# Substitutions in a minibinder against the DNA repair protein RadC

The target is RadC from an unclassified Candidatus Eisenbacteria, possibly a single domain of it: MTHGGPAPGGTLGCGGRNDPRSTGGPGEGILELSARVTAAIPLRQLHRVPVEELLQVRGMGQARAAQLLAAAELGRRLWPDGDAAPLVRGPETVFDLTRDIRAANREHFVGFYLNSRNQVLRREIISIGSLNASIVHPREVYQPAIAISAASLILAHNHPSGDPTPSEEDLAITRRLVEAGRILGIDILDHVVVTRDAYASFKERKLLHG

The starting binder has 72 residues: PIEVQNLPYVFKVYASEDGDGTVTLRLVPRSASGAALSEDDRDPGREAQRDVRRVFRDYPNISVQLEFAPPQ

Backbone model:
């Protein structure tokens, strides 16, 4: 939706071109303009474009340019081939990357899918609510890994109780997933149980068995 | 607003311009999972704010505000 912004863009200094109004269904706003800009400039490179260059795009005011560059800066930390992709150094990194689920009232089982440099390519919520082997199945866990050619993965889930101690079911689920990973050639590097203030690492506790 | 992932958050980025040419960017984080934010999220939010402010260090008319949504 357009908020004070005018017509769709022409050429950015990066050489992209679009016909005026060819993408404009009915007067669409910053989202449509952003799409045209990112079609001409890869999102990961947008942060290198000065405000002045964006201002030369038709319909681009200073507020819209600032908005786009702020979004590009916030987004670049997630791209897997960039220097900003989160590097997992240990369970403390997983604890930080699960801040959003640590206080949740229901269990969230998530997978972090890594490249060969242990940088996070993708985070996927596998299950919310009851955790059991039927729901947290190898096909659900490994499908995203295969789709993006992940080198390895790390599992995490929260305990609403506040006790990070792995349950017997957590152990059984993890064992099954480790076995599947050895067959697929995609290793599980750790499983980290998180709570509001604490974590338990399967690897640190020597519970990560095939 | 533009929504952008910056794990573990999703930020809504708003921009407005005053009549005097001042641009205000409002960064509004939400949990990517939908869980309520807590006090533990303030320091990472300020880090994101600092990163965005650095982009505009040469533009004193562009202000970057961090705004926490109320808990759900």
């Amino acid at each position: 939706m357009t908020h004070g912004g005018p017509a769709p863009g022409g050429t950015l200094g990066c050489g992209g071109r679009n016909d005026p109004r060819s993408t404009g269904g009915p007067g669409e706003g910053i989202l449509e303009l952003s799409a045209r800009v990112t079609a001409a400039i890869p999102l990961r490179q947008l942060h290198r474009v000065p405000v002045e260059e964006l201002l030369q795009v038709r319909g681009m005011g200073q507020a819209r340019a600032a908005q786009l560059l702020a979004a590009a800066e916030l987004g670049r930390r997630l791209w897997p081939d960039g220097d900003a992709a989160p590097l997992v150094r240990g369970p403390e990194t997983v604890f930080d990357l699960t801040r959003d689920i640590r206080a949740a009232n229901r269990e969230h089982f998530v997978g972090f899918y890594l490249n060969s440099r242990n940088q996070v390519l993708r985070r996927e919520i596998i299950s919310i609510g009851s955790l059991n082997a039927s729901i947290v199945h190898p096909r659900e866990v490994y499908q995203p890994a295969i789709a993006i050619s992940a080198a390895s993965l790390i599992l995490a889930h929260n305990h609403p109780s506040g006790d990070p101690t792995p349950s017997e079911e957590d152990l059984a689920i993890t064992r099954r997933l480790v076995e599947a990973g050895r067959i697929l050639g995609i290793d599980i590097l750790d499983h980290v149980v998180v709570t509001r203030d604490a974590y338990a690492s399967f690897k640190e506790r020597k519970l990560l068995h095939g | 607003p533009i929504e952008v992932q910056n794990l573990p958050y999703v930020f809504k980025v708003y921009a407005s311009e005053d009549g005097d040419g001042t641009v205000t960017l409002r960064l509004v984080p939400r949990s990517a999972s939908g869980a309520a934010l807590s006090e533990d999220d303030r320091d990472p939010g300020r880090e994101a704010q600092r990163d965005v402010r650095r982009v505009f260090r040469d533009y004193p008319n562009i202000s970057v505000q961090l705004e926490f949504a109320p808990p759900q």

The site centres on the target's helical stretch from Q62 to L78, whose alanines and leucines offer a largely nonpolar surface. The binder covers it with strand residues, including I2, V4, F11 and L25, and helix residues V52 and F56, while its loops reach the target's D100 and R123. All structures and binding effects described here are computed, with none measured.

## A32S/F56L

Predicted binding is much weaker with A32S/F56L. In the starting design, F56 sits against target V51, A66, L69 and A70, whereas loop residue A32 only grazes the target. Leucine may leave that hydrophobic patch underfilled, but the mutant cannot be placed reliably and the two effects cannot be separated.

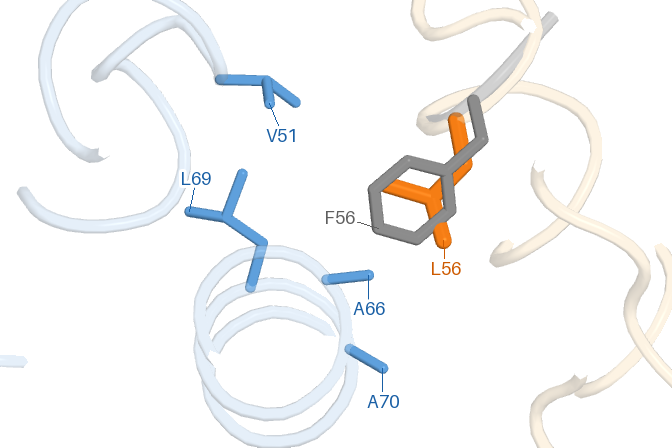
F56L overlaid on the starting pose, with the old side chain gray, the new one orange, and target V51, A66, L69 and A70 blue. Here and below, any dashes link polar atoms that lie close in one sampled model; the text follows the consensus of the predictions, so the two can differ.

## Q5R/F56Y

The Q5R/F56Y mutant is inferior by the score. Y56 hydrogen-bonds to the backbone of target A66 but gives up V51, L69 and A70. The binder shifts, and its N6 loses a hydrogen bond to target L74. Since neither Q5 nor R5 makes much contact, the likelier cause is a hydroxyl that fits poorly in the nonpolar patch.

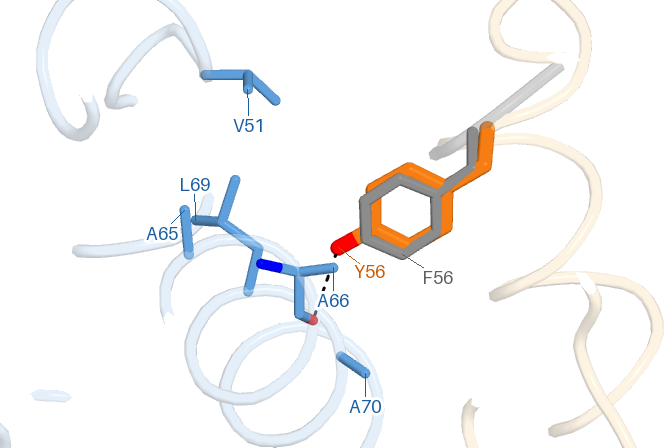
F56Y, with the old binder overlaid on the new pose, near target V51, A66, L69 and A70.

## E17M/G21S

E17M/G21S is predicted to be strongly deleterious. These strand positions originally just brush target A63 and Q62, respectively, so the contacts do not explain why the mutant has no dependable binding mode.

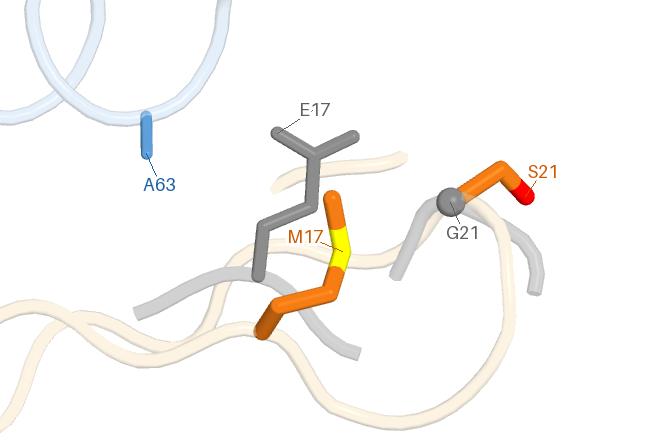
E17M/G21S overlaid on the starting pose beside target A63.

## I2S/N61D

With I2S/N61D, predicted binding is far weaker and the pose becomes uncertain. I2, on the first strand, normally nestles among target I30, Q67, L68 and A71, and loop residue N61 hydrogen-bonds to target Q62. Serine probably sacrifices that hydrophobic packing, though the new charge at position 61 may also cost something.

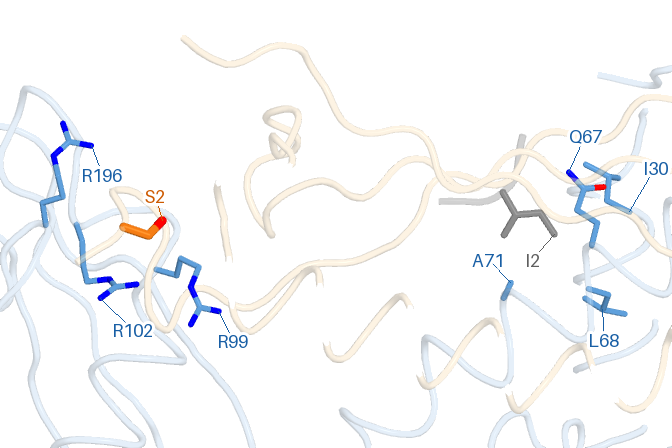
I2S overlaid on the starting pose, with target residues including I30, Q67, L68 and A71.

## P1E/I2M

P1E/I2M is far inferior by the score, so the starting design remains the current lead. P1 makes only glancing contact with target Q67, which points toward the well-packed I2. Flexible methionine may fill its niche less well than a branched side chain, but there is no trustworthy mutant pose to confirm this.

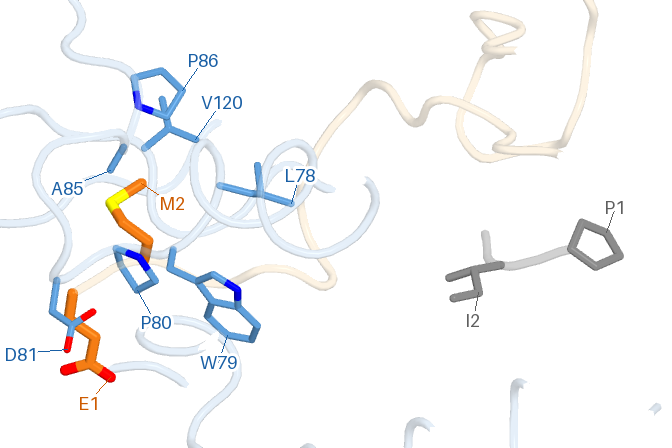
P1E/I2M overlaid on the starting pose, with target residues including L78, W79, P86 and V120.

## L7F/P8N

Predicted binding is stronger with L7F/P8N, which becomes the current lead. In this loop, L7 touched target L78 and R123. F7 reaches W79, P86, L97, V120 and R123, and its backbone hydrogen-bonds to R123. Where P8 simply rested on target D100, N8 adds hydrogen bonds to the backbone of D96 and R99.

Nearby, binder Q5 gains a backbone hydrogen bond to target W79, and binder N6 switches its bond from target L74 to L78. Both the larger nonpolar surface and the new polar contacts plausibly contribute.

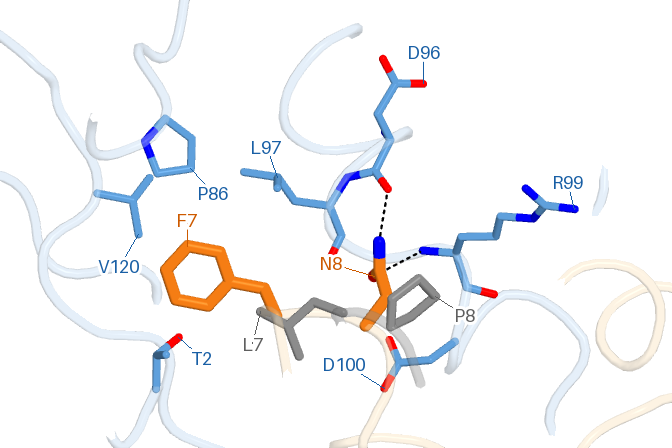
L7F/P8N among target P86, D96, L97, R99, D100 and V120.

## Q5M/Y59N

Q5M/Y59N is predicted to be neutral and is not carried forward. Position 5 bonds to target W79 through its backbone, which methionine preserves. In the loop after the binder's helix, N59 keeps tyrosine's contact with target V51 and its hydrogen bond to E52, losing the packing on E52. The ring appears dispensable.

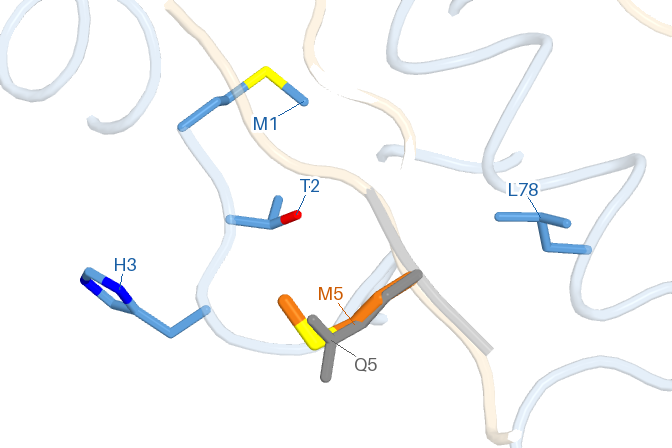
Q5M beside target M1, T2, H3 and L78.

## V13L/Q72E

Predicted binding hardly changes with V13L/Q72E, and the current lead stays. On the second strand, L13 retains valine's backbone hydrogen bond to target Q67 and extends its packing to A70 and A71. The binder's terminal residue makes no lasting contact in either form. There seems to be room for leucine, but the extra packing brings no evident gain.

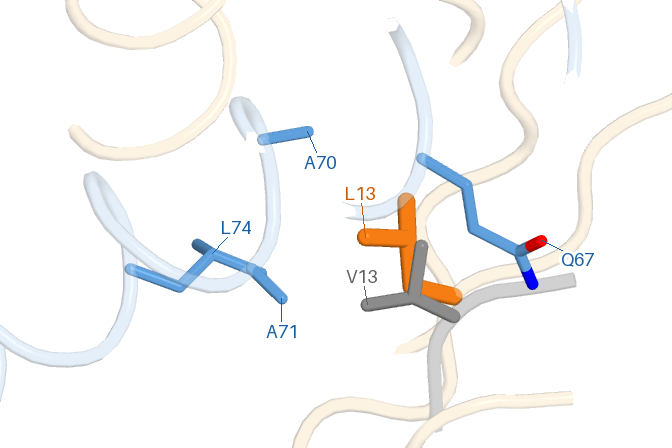
V13L against target Q67, A70, A71 and L74.

## F11Y/L25Y

The F11Y/L25Y mutant is far inferior by the score and yields no credible complex. In the current lead, both strand residues face the target helix, F11 at L74 and L78, and L25 at A66 and Q67. Burying hydroxyls there could be costly, as could forcing a ring into the space of a leucine.

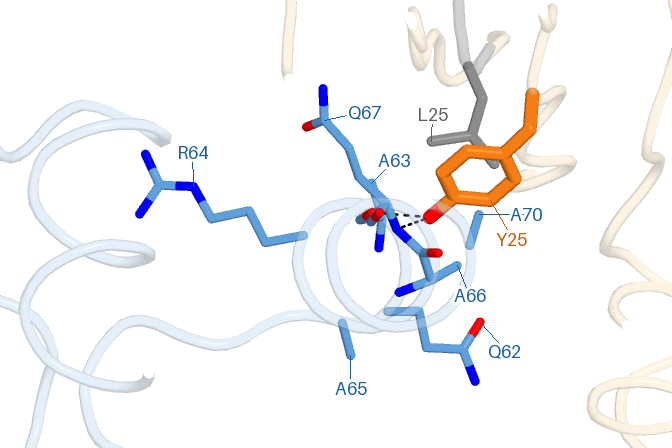
L25Y alongside target Q62 through Q67 and A70.

## P1W/E17F

Predicted binding is much weaker for P1W/E17F. Both positions are peripheral, with P1 skimming target L31 and Q67, and E17 skimming target Q62 and A63. The aromatic pair leaves the binder without a well-defined pose, for reasons these sparse contacts do not reveal.

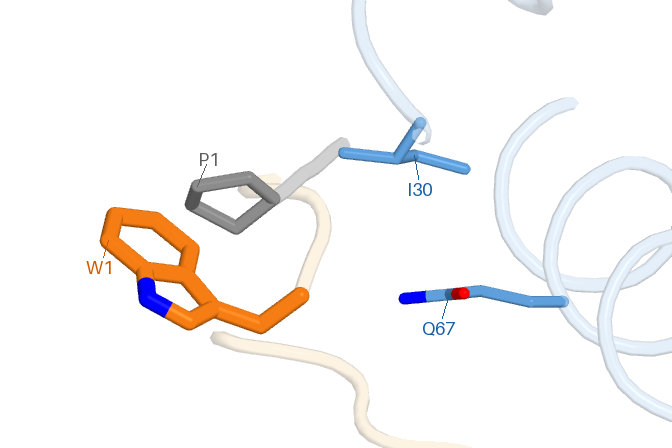
P1W near target I30 and Q67.

## I2L/F11I

I2L/F11I is about level with the current lead by the score and is not adopted. L2 keeps isoleucine's contacts with target I30, Q67 and A71 and adds L68, while I11 holds target L74 but loses L78. Binder P1 gains a backbone hydrogen bond to target G15, as binder Q5 and N6 lose their bonds to target W79 and L78. Branched hydrophobic replacements seem tolerable, although gains and losses may be cancelling.

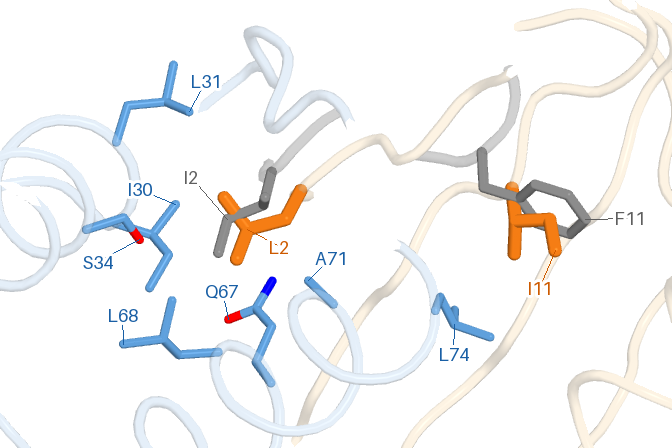
I2L/F11I with target I30, Q67, L68, A71 and L74.

## I2N/N8Y

A strongly deleterious effect is predicted for I2N/N8Y, with no reliable placement of the binder. Asparagine puts a polar amide where I2 met target I30 and A71. Tyrosine puts a bulky ring where N8 bonded to the backbone of target D96 and R99. Either could account for the loss.

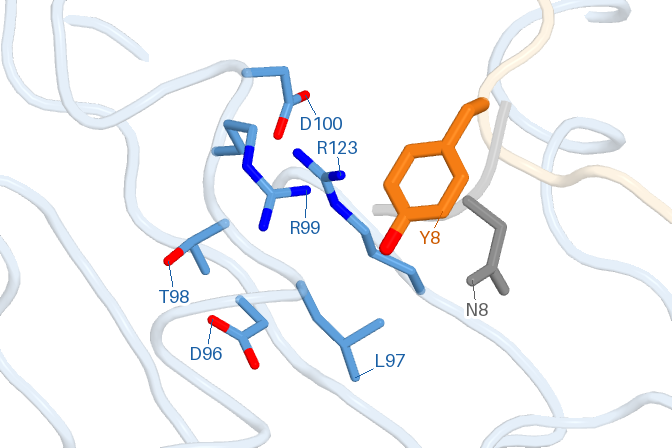
N8Y beside target D96 through D100 and R123.

## V4Y/S38E

V4Y/S38E makes predicted binding much weaker. On the first strand, V4 fits against target A71, L74 and L78. Y4 keeps L74 but trades the others for P6 and G75, and binder Q5 and N6 lose contacts with target W79. Loop position 38 goes from marginal contact to none that persists. The pattern suggests that tyrosine is too large and disturbs the neighbouring residues.

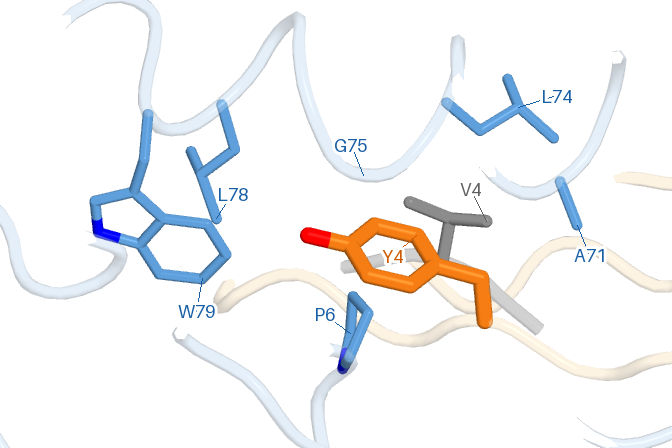
V4Y among target P6, A71, L74, G75, L78 and W79.

## N8V/A48G

By the score, N8V/A48G is far inferior, and its binding mode is unresolved. Valine has no side-chain donor to replace N8's amide at the backbone of target D96 and R99. A48 only lightly touches target L74 and R77, but glycine could destabilize the binder's helix, so the blame may be shared.

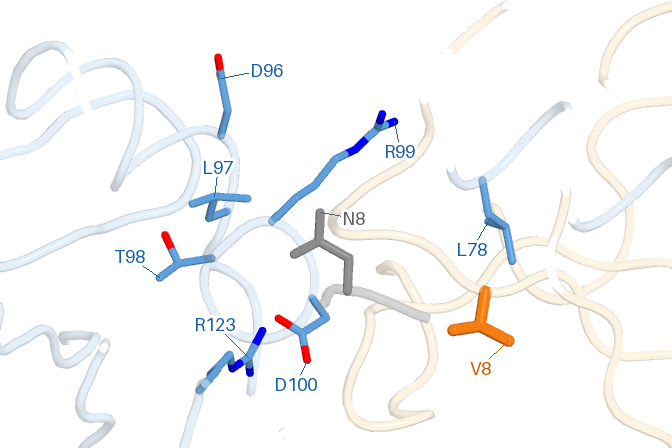
N8V overlaid on the current lead's pose, near target L78, D96 through D100 and R123.

## S31L/P44F

S31L/P44F is predicted to be beneficial and becomes the current lead. S31, on the third strand, scarcely reached target D100 in the previous lead. L31 packs against it, and binder A32 and S33 gain contacts there too. In the binder's helix, P44 only grazed target R77 and R99, whereas F44 lies against R77 and L78.

A phenyl ring suits both leucine and the flat face of arginine, and removing proline may help the helix. Some contacts lapse, including binder D40's salt bridge to target R196, and neither substitution can be credited alone.

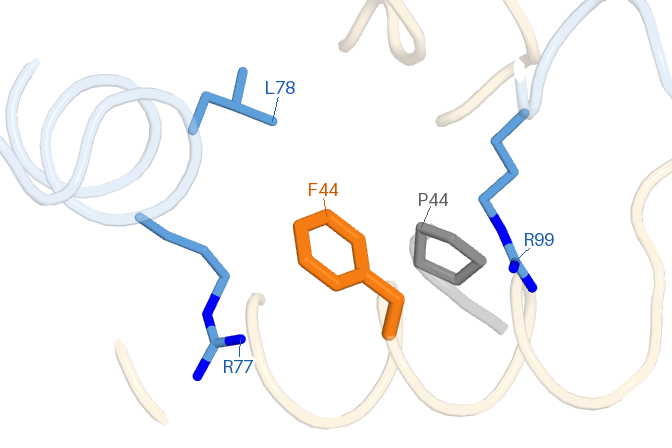
P44F beside target R77, L78 and R99.

## A35T/I62M

The prediction for A35T/I62M is neutral, and the pair is not kept. Loop residue A35 touches target A103 and A104, while T35 keeps A104 and hydrogen-bonds to the backbone of D100. On the fourth strand, M62 meets target A66 just as isoleucine does. Losses nearby, such as binder S38's bond to target R99, may offset the new hydrogen bond.

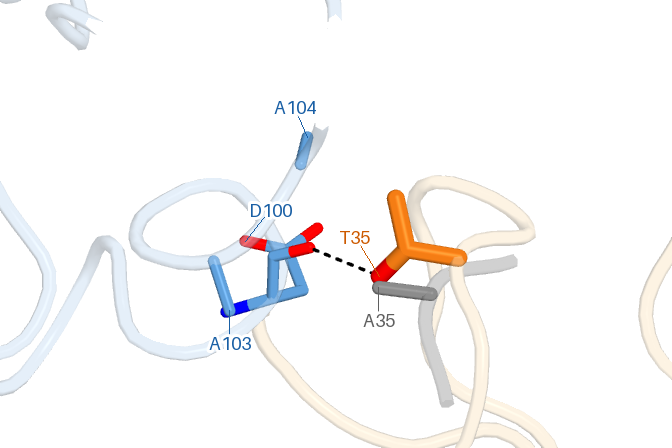
A35T near target D100, A103 and A104.

## The resulting design: L7F/P8N/S31L/P44F

The best design has a confidently modelled interface and far stronger predicted binding than the start: PIEVQNFNYVFKVYASEDGDGTVTLRLVPRLASGAALSEDDRDFGREAQRDVRRVFRDYPNISVQLEFAPPQ

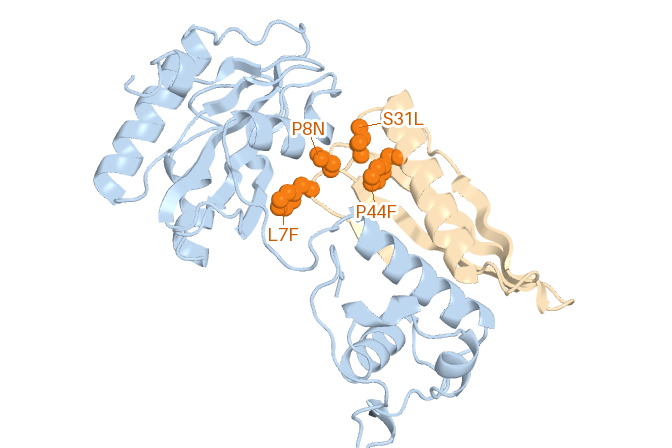
The whole complex, with the target pale blue, the binder pale orange and the L7F/P8N/S31L/P44F side chains as orange spheres.

## What RadC wants from a binder

Along the target's Q62 to L78 helix, the predictions favor closely fitted nonpolar side chains on the binder: isoleucine or leucine at 2, valine at 4, phenylalanine or isoleucine at 11, leucine at 25 and phenylalanine at 56.

The predicted gains lie beside that core. They involve aromatic rings at binder positions 7 (against target V120 and R123) and 44 (against target R77 and L78), a small hydrogen-bonding amide at 8 for the target backbone around D96 to D100, and leucine at 31 against target D100. Binder positions 5, 13, 35, 59, 62 and 72 appear to allow some variation.

Because every substitution came with a partner, single-position preferences remain inferences. With that caution, the predictions argue against polar residues or methionine at binder position 2, tyrosine in the nonpolar core, a smaller side chain at 56, and bulky or hydrophobic replacements for N8.